User: How does a nanobody grip a site where a methionine and a leucine sit among acidic and basic side chains? It has to cover the greasy groups without leaving charges buried and unpaired. The target is a CHAP domain-containing protein from a Flavobacteriales bacterium.

Target sequence: MAWSATDAVKHAEDNAFATSQKKCAGYVKKALVAGGLAAIDCVHARSCGGGLEAQGFTMVMDQNTDTGTYEKGDVVVIESFADPDGEGKLKGSASGHMAIWNGSIWISDFKQSKDVYPGAGYRMAKPAYKVYRNSGK

Starting nanobody: EVQLVESGGGVVQPGGSLRLSCAASGSIFSSYHMAWYRQAPGKQRELVALITRRGRIHSADSVKGRFTISRVNAKDTVYLQMNSLRPEDTALYYCYMLRVVGDDDEDYWGQGTLVTVSS

In silico complex, binder last:
Amino acid sequence: MAWSATDAVKHAEDNAFATSQKKCAGYVKKALVAGGLAAIDCVHARSCGGGLEAQGFTMVMDQNTDTGTYEKGDVVVIESFADPDGEGKLKGSASGHMAIWNGSIWISDFKQSKDVYPGAGYRMAKPAYKVYRNSGK
Amino acid sequence: EVQLVESGGGVVQPGGSLRLSCAASGSIFSSYHMAWYRQAPGKQRELVALITRRGRIHSADSVKGRFTISRVNAKDTVYLQMNSLRPEDTALYYCYMLRVVGDDDEDYWGQGTLVTVSS
Repeated sequence: MAWSATDAVKHAEDNAFATSQKKCAGYVKKALVAGGLAAIDCVHARSCGGGLEAQGFTMVMDQNTDTGTYEKGDVVVIESFADPDGEGKLKGSASGHMAIWNGSIWISDFKQSKDVYPGAGYRMAKPAYKVYRNSGK
Repeated sequence: EVQLVESGGGVVQPGGSLRLSCAASGSIFSSYHMAWYRQAPGKQRELVALITRRGRIHSADSVKGRFTISRVNAKDTVYLQMNSLRPEDTALYYCYMLRVVGDDDEDYWGQGTLVTVSS
């Protein structure tokens, strides 16, 4: 089955929760399978870039080159980072983050309403990220 | 309307000092975490230092011992004291503030103030 960004995004939209379930990589991986791809082999979101590339994605932007203009089915992979406040009130992430672009918002295990960063800790720390795209092959 | 206005940037020789200020308006300043970021041409905007609403401080390793963030809530102002400046500190410096609101957050950026460290 050929890649369908529309099917992947529909799956992500149908399964997203109101708030994070701390399973962003698992939810995005299921969306990619719904879009016709083989399951990618990675445990933590931060390590999924190679699996995306094996499934026909290429990196099209990073945090330095990001224009804010994405295509439906784009996937972001965000690096791990320590608690930016050193005390856990602004939380870091050991696993990093992963989300898929539906044409309007980023979706992981929940719908992200603001930007590529899923929460306050991310927005304070601004860890590095890469945006991957699969152009149909 | 929330605004952040930075000041204090300029040209300084290596080893010199500058003090940056960021005045906030249109908000309850004491409810926000404050930070300074910097961006050199062609580089990502990076966190320099933050100070939480309760006064806890974190600084990037590259500036520890040289830069000190502070805040005066009565003046709605955050400061960055920059000592022992190096050419690699040359960047546009941005004030940033963020507060958590329920399951969401509000954040705001200043326009930036340029710091140039030249030999």

Advisor: At the start, binder H33, L50 and Y96 lie against target M124, in a helix. The binder's CDR2 meets the target loop around D85, while its acidic CDR3 pairs with target K114 and R123. All structures and outcomes here are computed predictions, not measurements. Numbering is sequential along each chain, with no antibody scheme.

User: Is H58T/D104S likely to hurt the interaction?

Advisor: No, it is predicted to help, and this variant becomes the working design. In CDR2, H58 rests on target P84, whereas T58 hydrogen-bonds to that residue's backbone and touches target D85. In CDR3, D104S gives up a salt bridge to target K114. The new hydrogen bond may outweigh that loss, but neither substitution is tested alone.

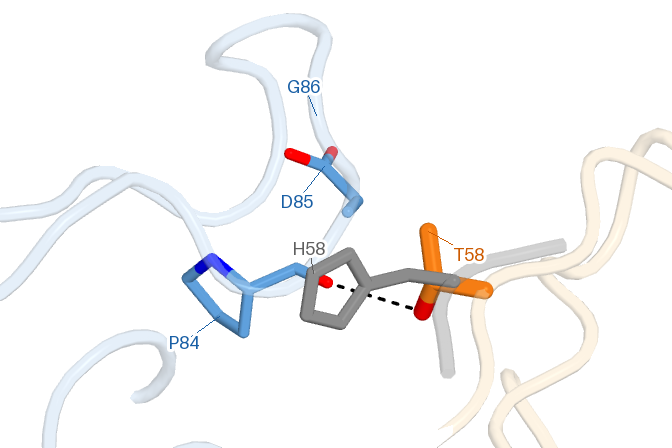
H58T beside target P84, D85 and G86, with the old side chain gray, the new one orange and target residues blue. Only one of the repeated predictions is pictured each time, with dashes for its possible hydrogen bonds; the text counts only contacts that most of the models share.

User: Would H33Y make it bind any differently?

Advisor: Yes, more strongly in the prediction, so it is kept. This CDR1 histidine touches only target L90 in the working design. Tyrosine also reaches target M124 and hydrogen-bonds to D85. A ring tipped with a hydroxyl plausibly suits this border between greasy and acidic surfaces.

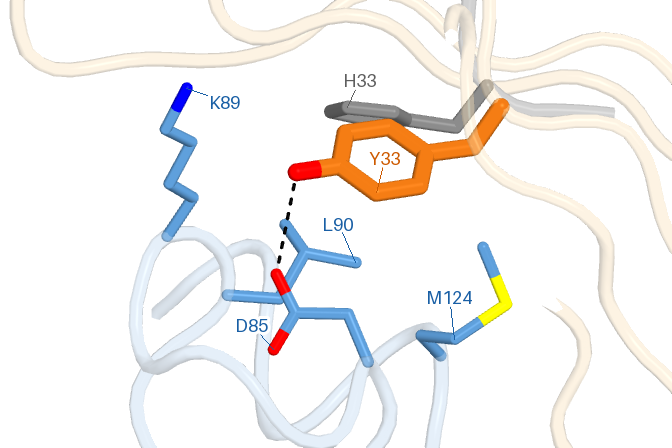
H33Y with target D85, L90 and M124.

User: Say what D105H does to the interaction.

Advisor: Nothing notable is predicted, and the working design keeps D105. This CDR3 aspartate forms salt bridges with target K114 and R123, while histidine only grazes K114. New framework contacts, including binder Q44 with target K126, may compensate.

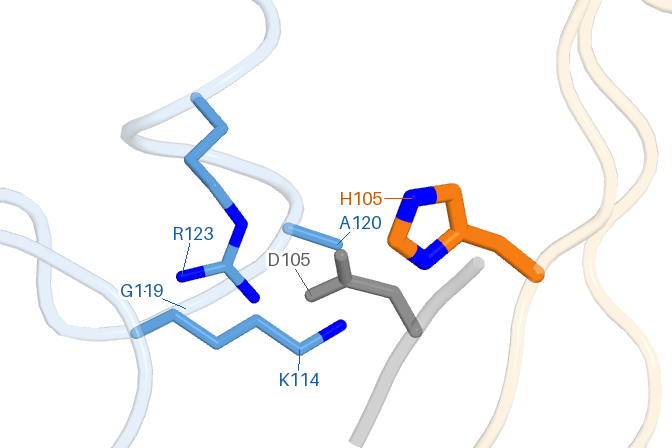
D105H with target K114, A120 and R123.

User: Is A35Y likely to hurt?

Advisor: Yes, it is predicted to hurt badly and is dropped. A35, in CDR1, just brushes target M124, and with tyrosine there the nanobody cannot be placed reliably. There is probably no room for a ring.

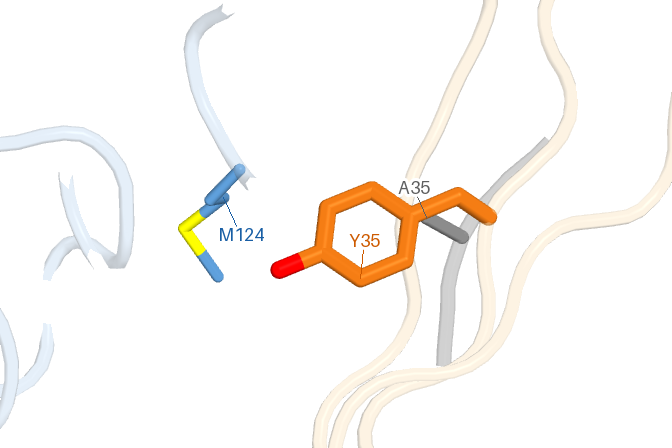
A35Y with target M124.

User: Would R54Y/D107Y bind any differently from the working design?

Advisor: No, predicted binding is essentially the same, and neither is kept. R54Y removes a CDR2 positive charge near target K89 but finds no lasting contact. In CDR3, D107Y trades a salt bridge with target K114 for packing against K114 and R123, while binder D105 loses its own bridge to K114. Gains and losses may cancel.

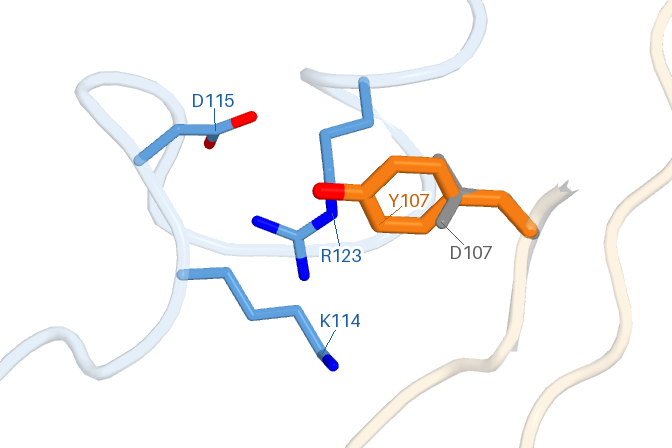
D107Y with target K114, D115 and R123.

User: What does D103N do?

Advisor: The modelled interaction holds, and D103 stays. Both side chains rest against target T19 from CDR3, which suggests that this contact does not need the charge.

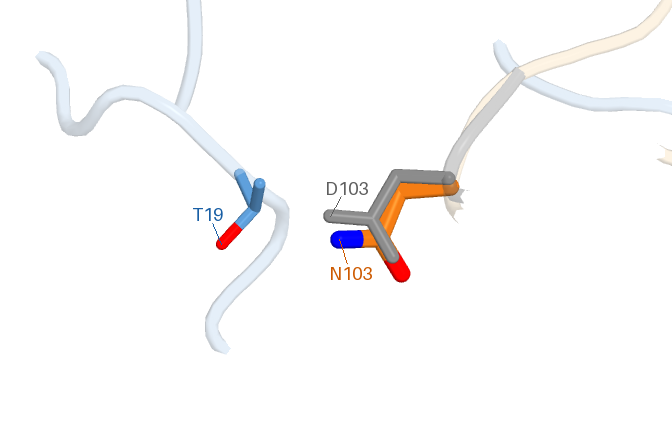
D103N with target T19.

User: Is L50Y likely to weaken binding?

Advisor: Yes, severely by the prediction, so L50 remains. This CDR2 leucine fits against target P84, D85 and M124, and the tyrosine variant has no dependable binding arrangement. A larger, rigid side chain may crowd the space between the target's loop and helix.

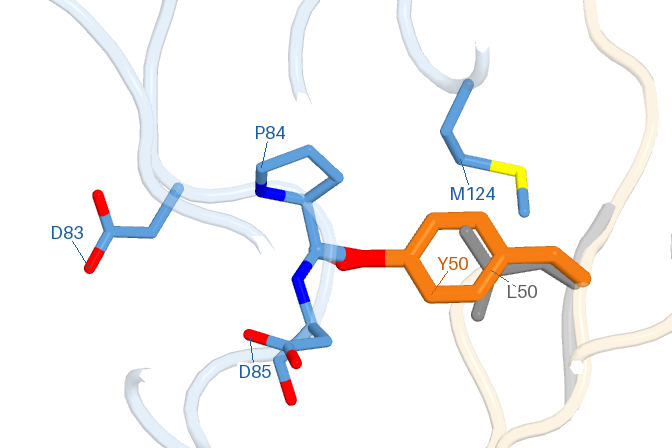
L50Y with target P84, D85 and M124.

User: Would D107G change the binding?

Advisor: Yes, it is predicted to bind far more strongly and becomes the working design. The salt bridge to target K114 goes, and glycine makes no lasting contact. Binder K43 now touches target N64, and binder Q44 engages target K126. Those contacts also appear with D105H, however, so they do not explain the gain. Nor does charge removal seem enough, given the variant containing D107Y. Glycine may let CDR3 adopt a more favorable backbone shape.

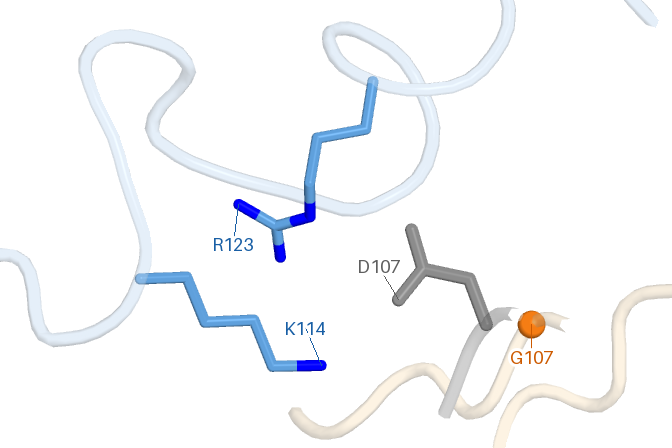
D107G with target K114 and R123.

User: Say what L98S does.

Advisor: It greatly loosens the predicted interaction and is discarded. L98, in CDR3, lies against target L90 and M124. With serine, no trustworthy complex emerges, probably because a small polar group cannot cover that hydrophobic pair.

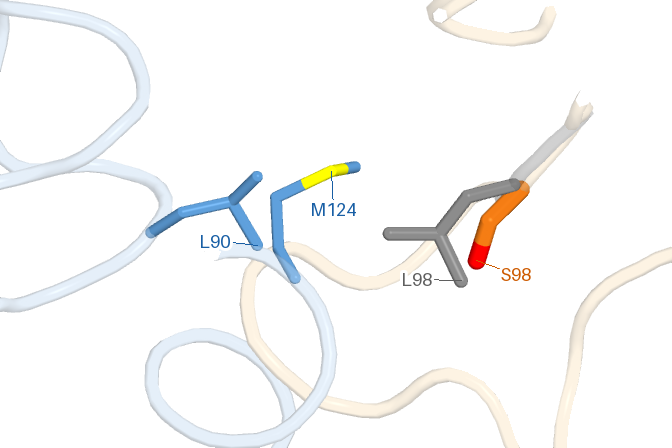
L98S laid onto the earlier design's pose, with target L90 and M124.

User: Is D105E likely to hurt?

Advisor: No, it is expected to help, and it joins the working design. Aspartate bridges target K114 and R123. Glutamate lets go of K114, keeps the R123 bridge and the contact with target A120, and adds packing on R123. Its extra methylene may give a better fit along the helix.

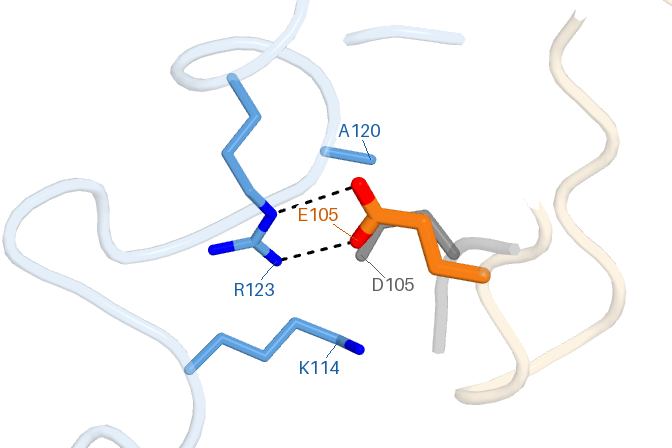
D105E with target K114, A120 and R123.

User: Would L98D make any difference?

Advisor: Yes, computed binding is far weaker, so L98 stays. Leucine's packing on target L90 and M124 gives way to an uncertain placement of the whole nanobody. As with serine, lost hydrophobic cover is the likely cause, and burying a charge would add to the cost.

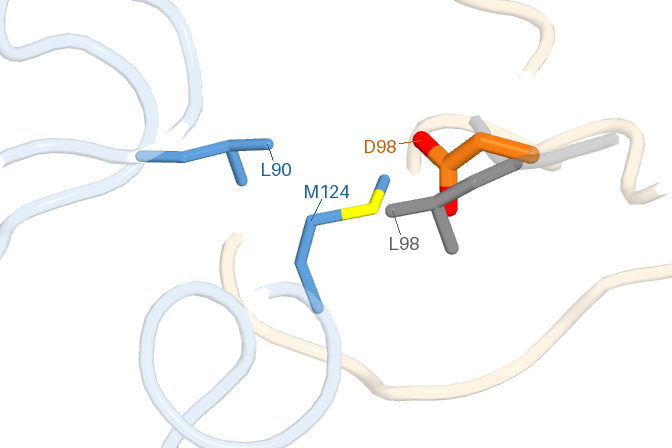
L98D laid onto the earlier design's pose, with target L90 and M124.

User: What does L50F/E105L do to the interaction?

Advisor: It loosens it sharply in the prediction, and neither is kept. F50 touches target D85 and M124 as leucine does, but binder Y33 loses its hydrogen bond to D85. L105 exchanges the salt bridge with target R123 for packing on target L90 and M124. Either substitution could be responsible, and the added greasy contacts do not rescue the variant.

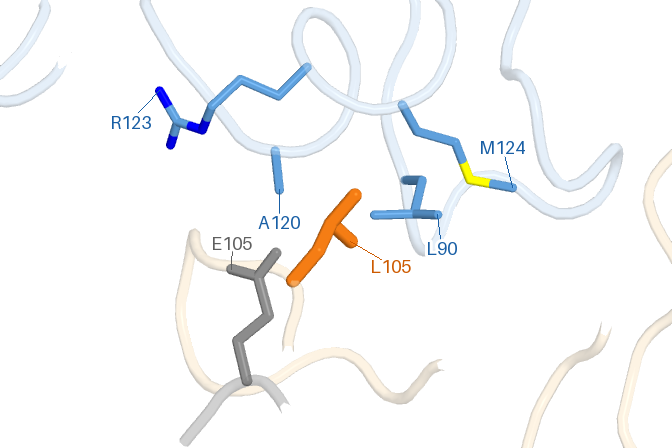
E105L with target L90, A120, R123 and M124, the old binder laid onto the new pose.

User: Is R56Y/L98Y likely to do harm?

Advisor: Yes, a large loss is predicted, and the working design stands. In CDR2, R56 touches target G86 and E87, while Y56 touches only G86. Y98 leaves target L90, lies against M124 and K126, and hydrogen-bonds to the M124 backbone. The nanobody sits differently, perhaps to accommodate the ring at 98, though the two effects cannot be separated.

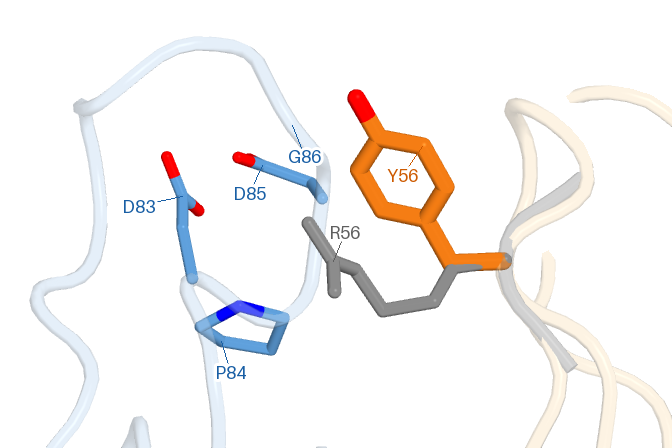
R56Y with target P84, D85 and G86, the old binder laid onto the new pose.

User: Would Y33R/E105D bind any differently?

Advisor: Yes, far more weakly by the prediction, so it is set aside. R33 replaces tyrosine's hydrogen bond and packing on target D85 with a salt bridge, and binder L98 loses touch with target L90. D105 regains target K114 but undoes an earlier improvement. Losing the ring probably costs something too, although Y33R is not tested alone.

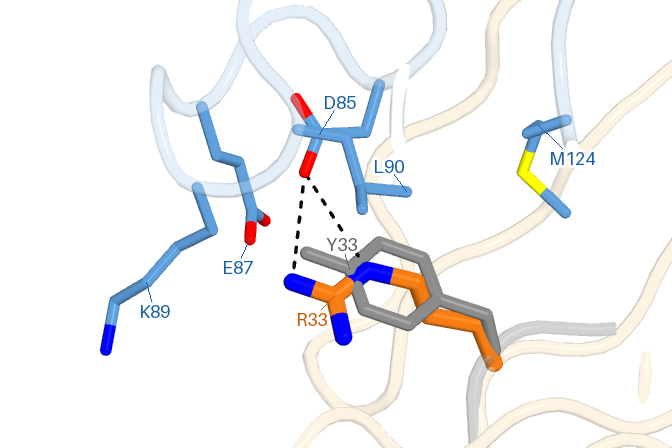
Y33R with target D85, L90 and M124.

User: Say what Y96P does.

Advisor: It greatly loosens the modelled interaction and is not kept. Y96, at the base of CDR3, presses on target M124. Proline has no lasting contact, and binder L47 and L50 lose M124 as well. Lacking a backbone NH, proline may also distort the strand leading into the loop.

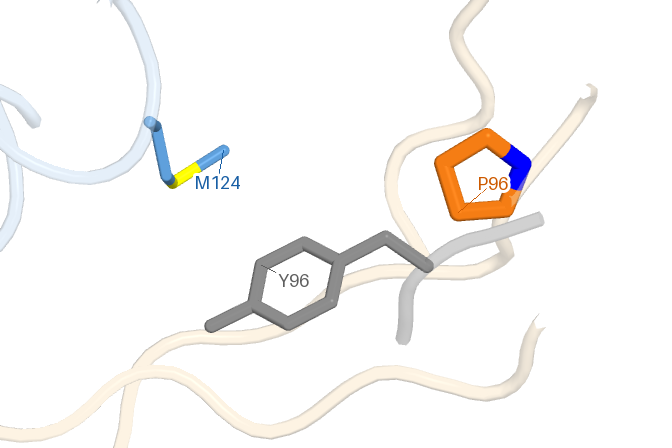
Y96P with target M124.

User: Which design comes out best overall?

Advisor: The one carrying H33Y/H58T/D104S/D105E/D107G. It is predicted to bind far better than the start, with a confidently modelled interface.

Final sequence: EVQLVESGGGVVQPGGSLRLSCAASGSIFSSYYMAWYRQAPGKQRELVALITRRGRITSADSVKGRFTISRVNAKDTVYLQMNSLRPEDTALYYCYMLRVVGDSEEGYWGQGTLVTVSS

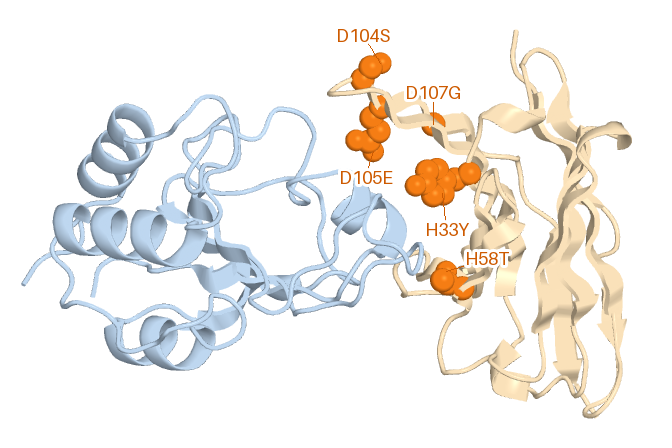
The final complex, target pale blue and binder pale orange, with side chains that differ from the start as orange spheres.

User: What does this target want from a binder?

Advisor: The predictions favor a closely fitted hydrophobic cover over target M124 and L90, supplied by binder L47, L50, Y96 and L98. In the framework, Y37 hydrogen-bonds to the target M124 backbone and joins Q44 and W109 against target K126.

Around that core, they favor hydroxyl-bearing side chains facing the acidic loop: binder Y33 bonds to target D85, and binder T58, tested only with D104S, bonds to the target P84 backbone. In CDR3 they prefer glutamate at 105, against target R123, and glycine at 107. Salt bridges to target K114 appear dispensable.

They disfavor tyrosine at binder 35 or 50, serine or aspartate at 98, and proline at 96. Arginine at 33, phenylalanine at 50, tyrosine at 56 or 98 and leucine at 105 are also suspect, though only from paired substitutions.